A glutamate sits on a helix beside a run of greasy isoleucine and valine side chains, offering a binder both charge and nonpolar surface. This site belongs to protease synthase and sporulation negative regulatory protein PAI 1 from Clostridium, and the binder is a nanobody. All structures and outcomes here are model predictions, so experiments might show something different.

Target: MKVALKKCTLNDLFTLKELSIINYVDTYGQDNTPVNMAKYIDKSFSVEKLSREIINENSGVYFMYIDDMLGGYVKLNKYKAQKDIKNPRSMEIEKIYILKDYQGKDIVEEFIEQVIKVARNDSKEFIWLGICERNDREISFYERNGFKEIGKHSFKVGEKLETKFIMHKYIK

Starting nanobody: QLQLVESGGGLVQAGGSMRLSCAASGTFSFATMGWHRQAPGKQRELVAKIIRGIPLYDDSVKGRFTISRDNTKNTVYLQMNSLKVEDTAVYYCAATPIRNLGPVYWGQGTQVTVSS

Predicted complex (target, then binder):
Amino acid sequence: MKVALKKCTLNDLFTLKELSIINYVDTYGQDNTPVNMAKYIDKSFSVEKLSREIINENSGVYFMYIDDMLGGYVKLNKYKAQKDIKNPRSMEIEKIYILKDYQGKDIVEEFIEQVIKVARNDSKEFIWLGICERNDREISFYERNGFKEIGKHSFKVGEKLETKFIMHKYIK
Amino acid sequence: QLQLVESGGGLVQAGGSMRLSCAASGTFSFATMGWHRQAPGKQRELVAKIIRGIPLYDDSVKGRFTISRDNTKNTVYLQMNSLKVEDTAVYYCAATPIRNLGPVYWGQGTQVTVSS
Repeated sequence: MKVALKKCTLNDLFTLKELSIINYVDTYGQDNTPVNMAKYIDKSFSVEKLSREIINENSGVYFMYIDDMLGGYVKLNKYKAQKDIKNPRSMEIEKIYILKDYQGKDIVEEFIEQVIKVARNDSKEFIWLGICERNDREISFYERNGFKEIGKHSFKVGEKLETKFIMHKYIK
Repeated sequence: QLQLVESGGGLVQAGGSMRLSCAASGTFSFATMGWHRQAPGKQRELVAKIIRGIPLYDDSVKGRFTISRDNTKNTVYLQMNSLKVEDTAVYYCAATPIRNLGPVYWGQGTQVTVSS
């Protein structure tokens, strides 16, 4: 299988909106009603919000193509757009989504390699992401792919305190 | 060969109701089905679509139009209530296959005319 990344432009806005909606529904659909999900989608994936994400100079949204078919996307942040680490030599993987039809270990590993190429081309030394501490399966996956925990960050979800591991991979 | 066939258009008085349907030929599954419209002298614009079972509407039709889908028949419906003269347009069915989000398949269109 051939995996390629292409950076989104404003011409891709509606395609990105559809992928974002599909990702949201595939991730949270069993825990939500269609009415509540439609309200969230209208607010969170508005044309206005997605346009701002596309044009942000410190972010990039990239489509993933699998054998020339659109199969997912990734959002990468640098400099001030990074959420927890603001190191100028690092790049954050904020969002990664692969359509259910393409989900598999080999596809995700190839996707990570393509992200590393983007980061190297931008002279970055690290890639990093946050993973909920309860998600042992994802933590183990990234550890097997050379990521290492370097910290924790606690944040509130409503009144609950949640913790994520900050995991990074040196790519130089 | 994929074909989308619209039906249910025609003439209706303002304040009235109309139901459009669109059936896809064959056994293809679609990730998205929906409706667009094109009024005379205007560009084609989104009216409503269903993505993964979630209905989404343009602001101009919210509360008046309802989109629904019968996946067993590969058919999408648009119930249009409280119709206004500005709803007059050719309505096009649109569908995107599950494995490829890029190409949109279009029907031939059905005229909806709302008279005052």

Numbering runs sequentially along each chain, without an antibody scheme. At the start, the nanobody's CDR2 loop lies across target helices from that glutamate, E18, to I41, while CDR3 reaches target L19, I22 and M69. Each mutation changes the nanobody and is compared with the baseline, the best design so far.

P97 in CDR3 has no steady contact with the target. Is P97->L a predicted gain, loss or neutral change for binding?

Result: A large gain, and L97 enters the baseline. The leucine finds no steady partner either. Elsewhere, binder T32 now hydrogen-bonds and packs with target E18, which loses its salt bridge to binder K49. Binder L56 picks up target A38, and binder I54 leaves target I41. Removing the rigid proline may let the interface settle differently.

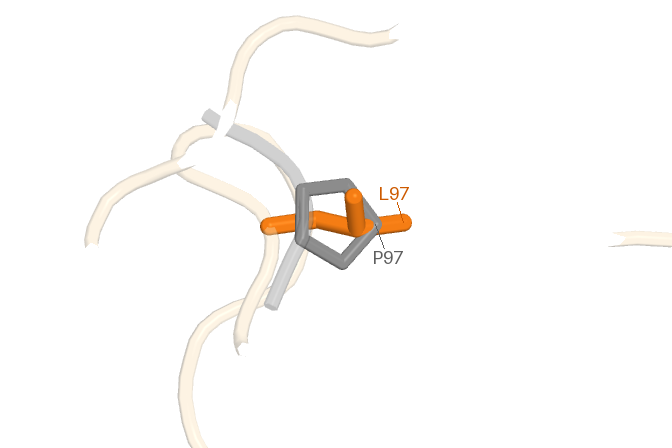
P97->L, with the old side chain gray and the new one orange; target residues, blue in close-ups, are too distant to appear here. Each close-up shows one of several predicted models, with close polar atoms joined by dashes; only those that persist from model to model count as bonds in the text.

I51 in CDR2 rests against target I21 and I22. Does I51->V send predicted binding up, down or leave it flat?

Result: Down, sharply. Valine still touches both isoleucines, but binder T96 loses its packing against target E18, and binder L101 leaves target L70. The shorter side chain may shift how the nanobody sits.

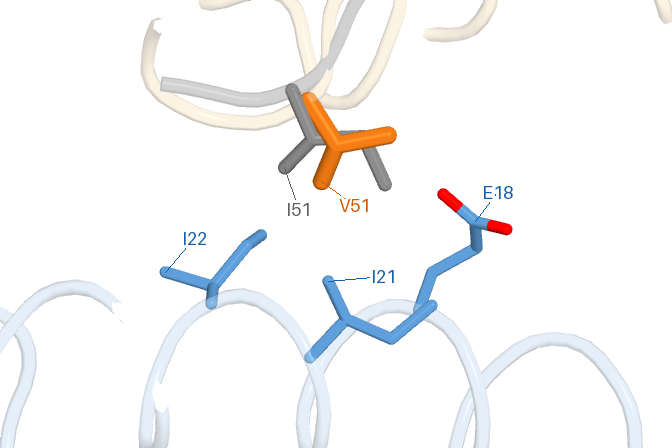
I51->V beside target E18, I21 and I22.

N100 in CDR3 has no lasting partner in this baseline. Does N100->V improve predicted recognition of the target?

Result: No, recognition worsens. Valine reaches target I22, but target E18 loses its hydrogen bond from binder T32 and its packing with binder T96, pairing again with binder K49. The new nonpolar contact apparently cannot pay for that exchange.

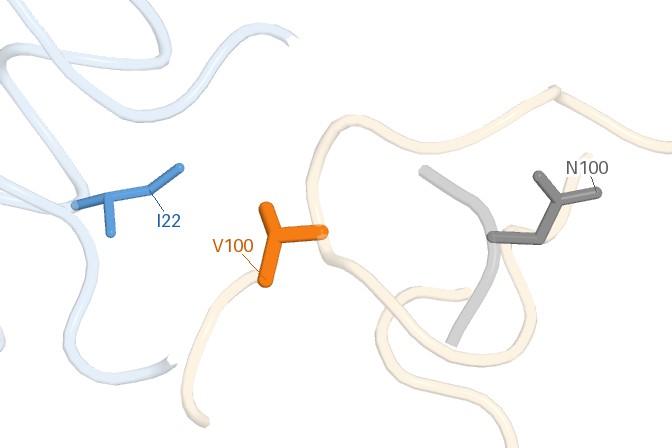
N100->V near target I22, with the old binder laid onto the new pose.

R52 in CDR2 lies along target I22 and V25 and forms salt bridges with target D26 and D101. If the baseline acquires R52->Y, which way is binding expected to move?

Result: Far downward, most likely. The variant has no reliable placement, so its contacts cannot be read. Tyrosine lacks the positive charge that suits the aspartates, a plausible cause.

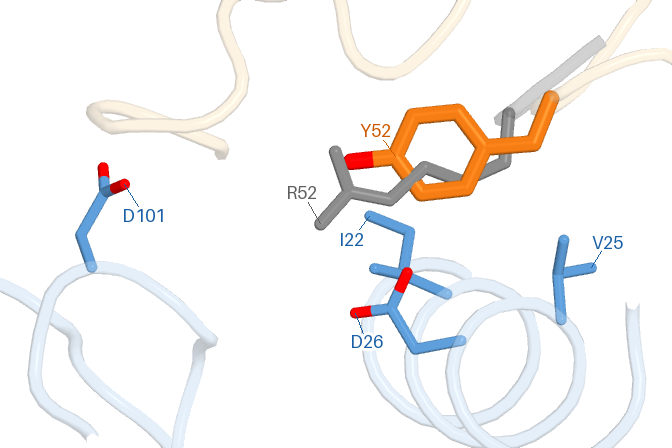
R52->Y with target I22, V25, D26 and D101.

L56 in CDR2 covers target A38 and I41. Which is predicted to bind more strongly, L56->R or the baseline?

Result: The baseline, by far. How this variant would dock is uncertain, but a long, charged side chain probably fits poorly on this nonpolar patch.

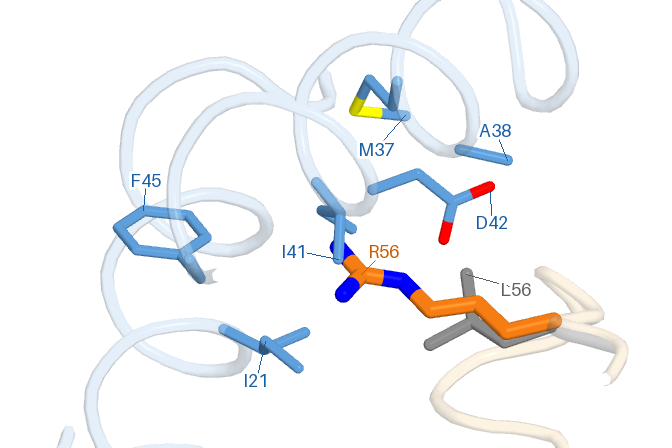
L56->R laid onto the earlier design's pose, among target I21, M37, A38, I41, D42 and F45.

T96 in CDR3 both hydrogen-bonds to target E18 and leans against it. Does T96->P count as a gain, a loss or neutral for modelled binding?

Result: A large loss. Proline still touches E18 but cannot donate a hydrogen bond, and it may also distort the loop. The salt bridge from binder K49 returns, binder A31 meets target I22, and binder L101 trades I22 for target Y65.

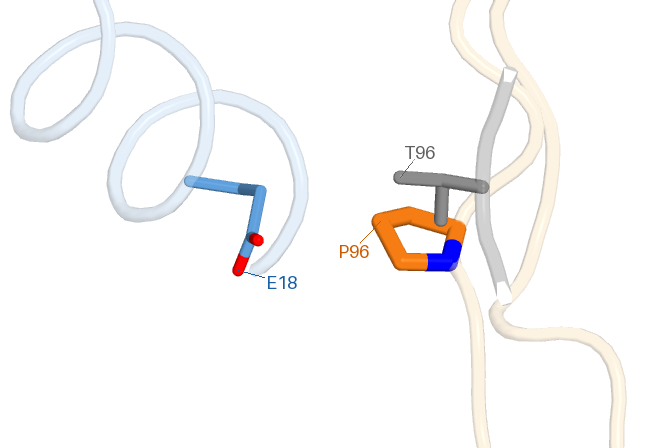
T96->P next to target E18.

T32 in CDR1 also hydrogen-bonds and packs with target E18. With T32->S, is predicted binding up, down or flat?

Result: Up, and S32 joins L97 in the baseline. Serine keeps the hydrogen bond and gives up the packing. The hydroxyl seems to be the useful part, while threonine's methyl group may crowd the glutamate.

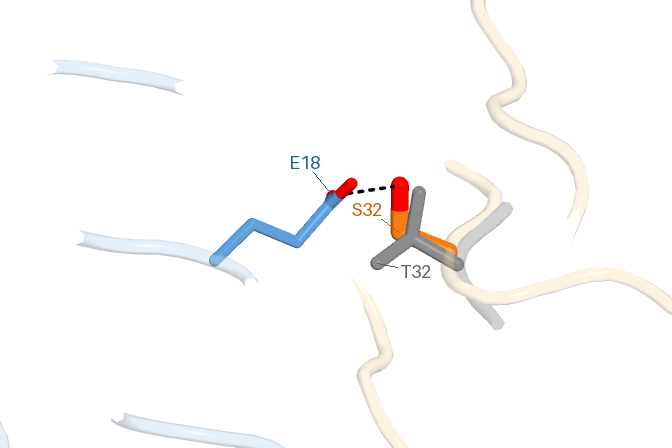
T32->S next to target E18.

A31 in CDR1 only grazes target E18 and I22. Does A31->P bring better computed recognition?

Result: No, it becomes much worse. Proline presses on target I22 and binder K49 pairs with target E18, but binder T96 loses its hold on E18 and binder N100 loses a contact with target M69. The ring may pry CDR3 away from its partners.

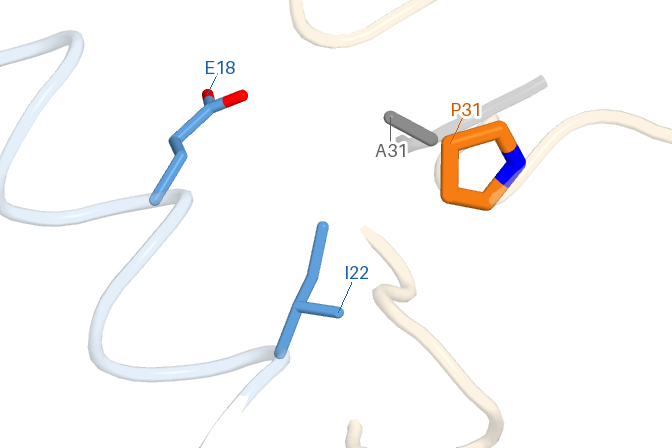
A31->P beside target E18 and I22.

Binder R52 still spans target I22 and V25 and pairs with target D26 and D101. Where would R52->L move predicted binding?

Result: Steeply downward, most likely. Leucine keeps the nonpolar contacts but forms no salt bridges. Binder R99 gains a backbone hydrogen bond with target Y102, while binder I98 leaves target L99. Together with the tyrosine variant, this suggests that position 52 needs its charge.

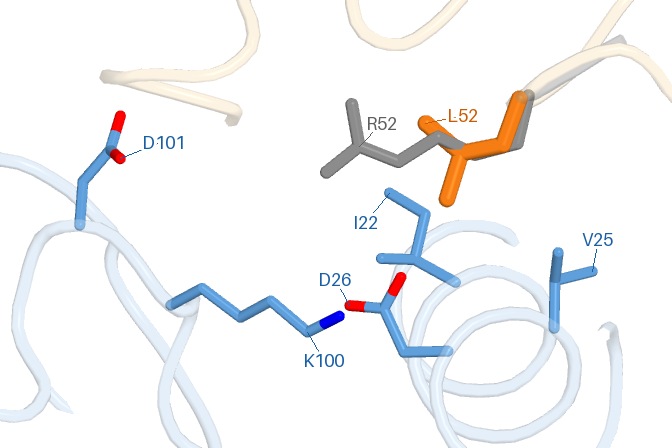
R52->L with target I22, V25, D26, K100 and D101.

Binder A31 remains at the fringe of target E18 and I22. Between A31->S and the baseline, which is modelled as the stronger binder?

Result: The baseline. Serine adds a hydrogen bond to target E18, yet the variant fares worse. The contacts alone do not explain this.

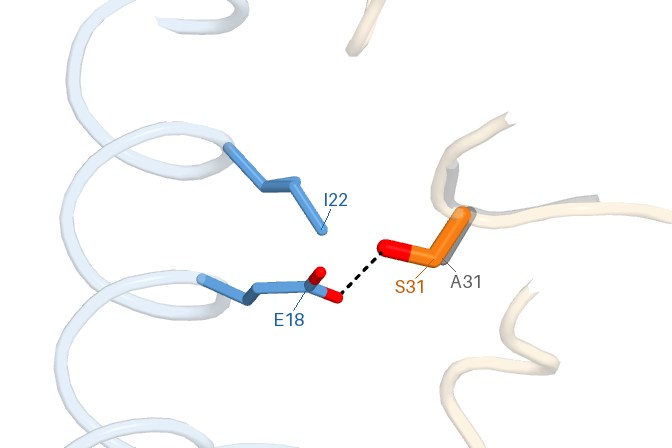
A31->S beside target E18 and I22.

Binder S32 offers a hydrogen bond to target E18. Should S32->H be labelled a predicted gain, loss or neutral change?

Result: A large loss. Histidine also bonds to E18 and reaches target I22. Binder K49 regains its salt bridge, and binder R99 meets target M69 and D101. However, binder T96 lets go of E18 and binder N100 of M69, which suggests that the bulky ring displaces CDR3.

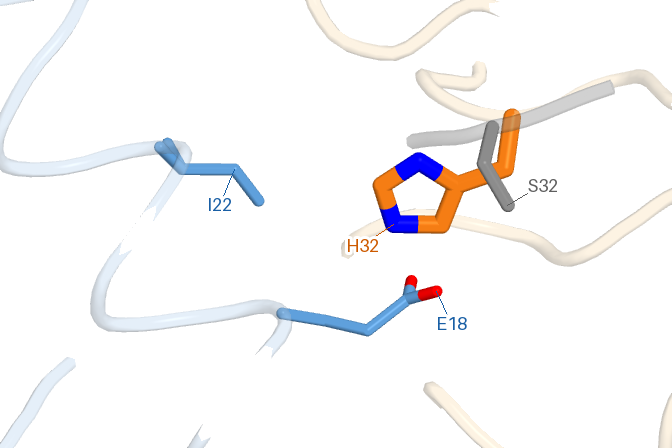
S32->H with target E18 and I22.

I54 in CDR2 nestles among target V25, P34, M37 and A38. Is expected binding up, down or flat after I54->V?

Result: About flat, so the baseline keeps isoleucine. Valine loses target P34 but holds the rest, so that contact appears dispensable.

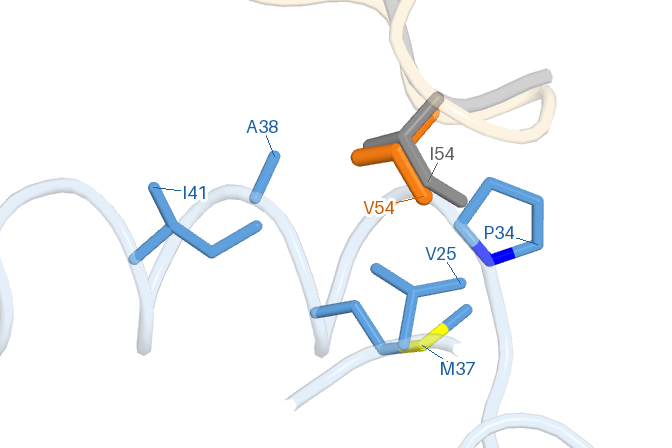
I54->V among target V25, P34, M37, A38 and I41.

Binder A31, with just a methyl side chain, brushes target E18 and I22. Does A31->G improve modelled recognition?

Result: No; recognition is essentially unaffected, and alanine stays. Glycine makes similarly faint contact, while binder S32 gains a backbone hydrogen bond with target E18. Given the proline and serine variants, smallness seems to be what matters here.

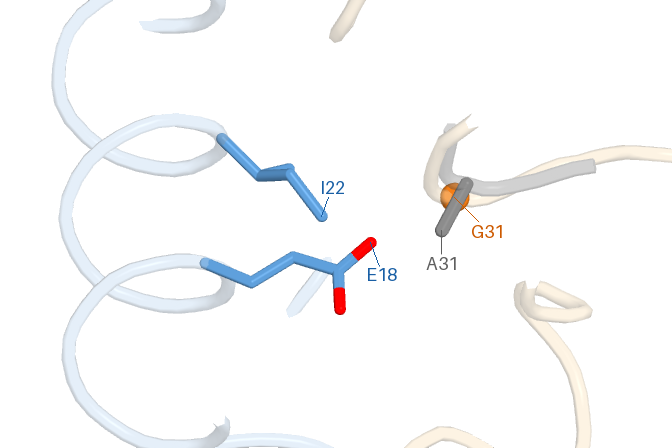
A31->G beside target E18 and I22.

R99 in CDR3 skims target M69, D101 and Y102. If the baseline takes on R99->P, where does predicted binding go?

Result: Probably nowhere, and the mutation is not kept. Proline settles against target Y102, binder K49 pairs with target E18, and binder L101 leaves target L70. These changes may be minor or may cancel out.

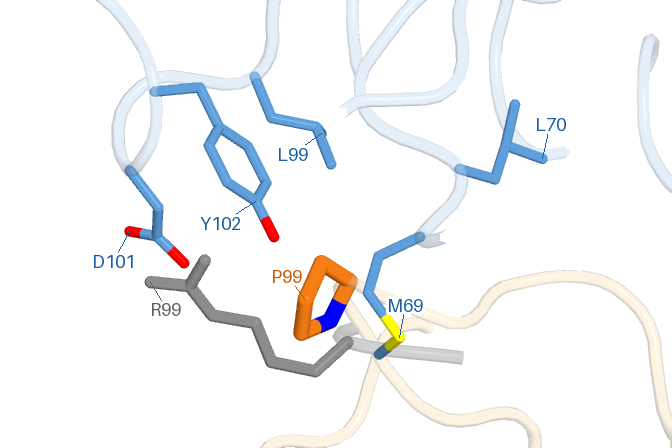
R99->P with target M69, L70, L99, D101 and Y102.

Binder I51 now rests on target I21. Which has the stronger predicted binding, I51->N or the baseline?

Result: The baseline, by a wide margin. No dependable bound arrangement emerges for the variant. A polar amide probably suits this greasy surface poorly, and the valine result suggests that size matters as well.

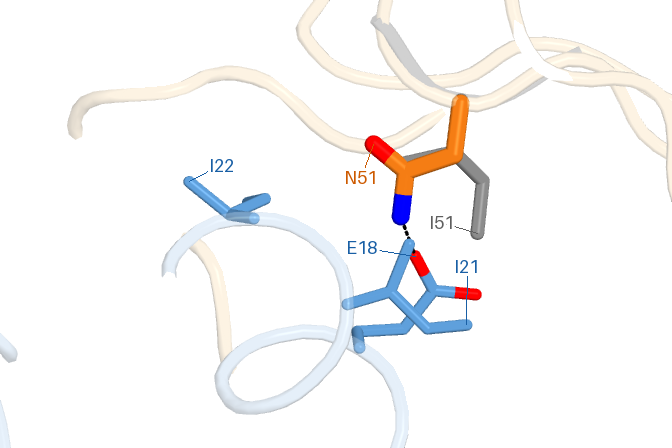
I51->N beside target E18, I21 and I22.

Binder R99 still makes only glancing contact with target M69, D101 and Y102. Is R99->F a gain, a loss or neutral for computed binding?

Result: Neutral, so arginine stays. The ring lies against target D101 and Y102, while binder N100 loses target M69. With such different side chains faring alike, position 99 seems to contribute little.

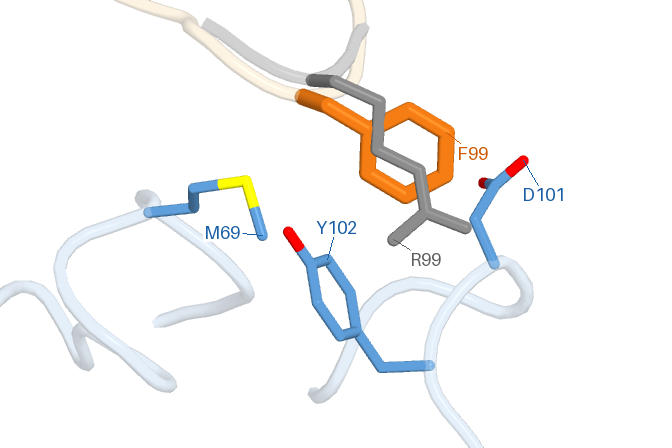
R99->F with target M69, D101 and Y102.

The best design overall carries P97->L and T32->S. It is predicted to bind far better than the start, with moderate confidence in its modelled interface.

Final nanobody: QLQLVESGGGLVQAGGSMRLSCAASGTFSFASMGWHRQAPGKQRELVAKIIRGIPLYDDSVKGRFTISRDNTKNTVYLQMNSLKVEDTAVYYCAATLIRNLGPVYWGQGTQVTVSS

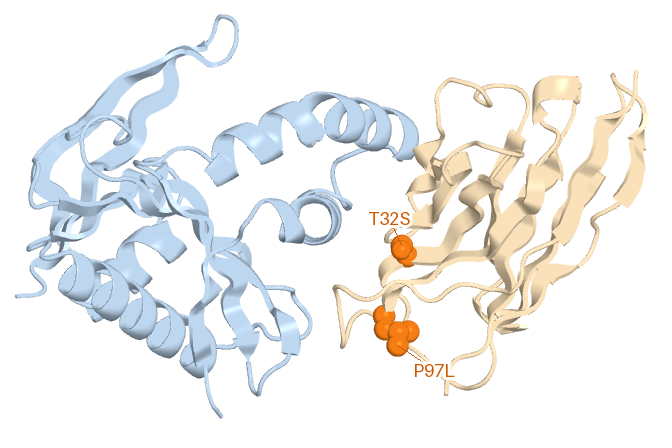
The whole final complex, with the target pale blue, the binder pale orange, and the side chains from P97->L and T32->S as orange spheres.

Against this target, the predictions favor a nonpolar CDR2 face with a positive charge alongside. Binder I51 covers target I21, isoleucine or valine at binder position 54 covers target V25, M37 and A38, and binder L56 covers target A38 and I41. Binder R52 pairs with target D26 and D101. Framework K62 also pairs with target D42, though no variant tests it.

Around target E18, the predictions favor small hydroxyl side chains, binder S32 and T96, with alanine or glycine at binder position 31. In CDR3 they prefer leucine to proline at 97 and tolerate variety at 99, while binder I98, N100 and L101 rest on target L99, M69, and I22 and L70, respectively.

They argue against shortening binder I51 or making it polar, removing the charge at 52, placing arginine at 56 or valine at 100, enlarging 31 or 32, and putting proline at 96. An added contact is generally a poor trade when it costs the hydroxyl contacts with target E18.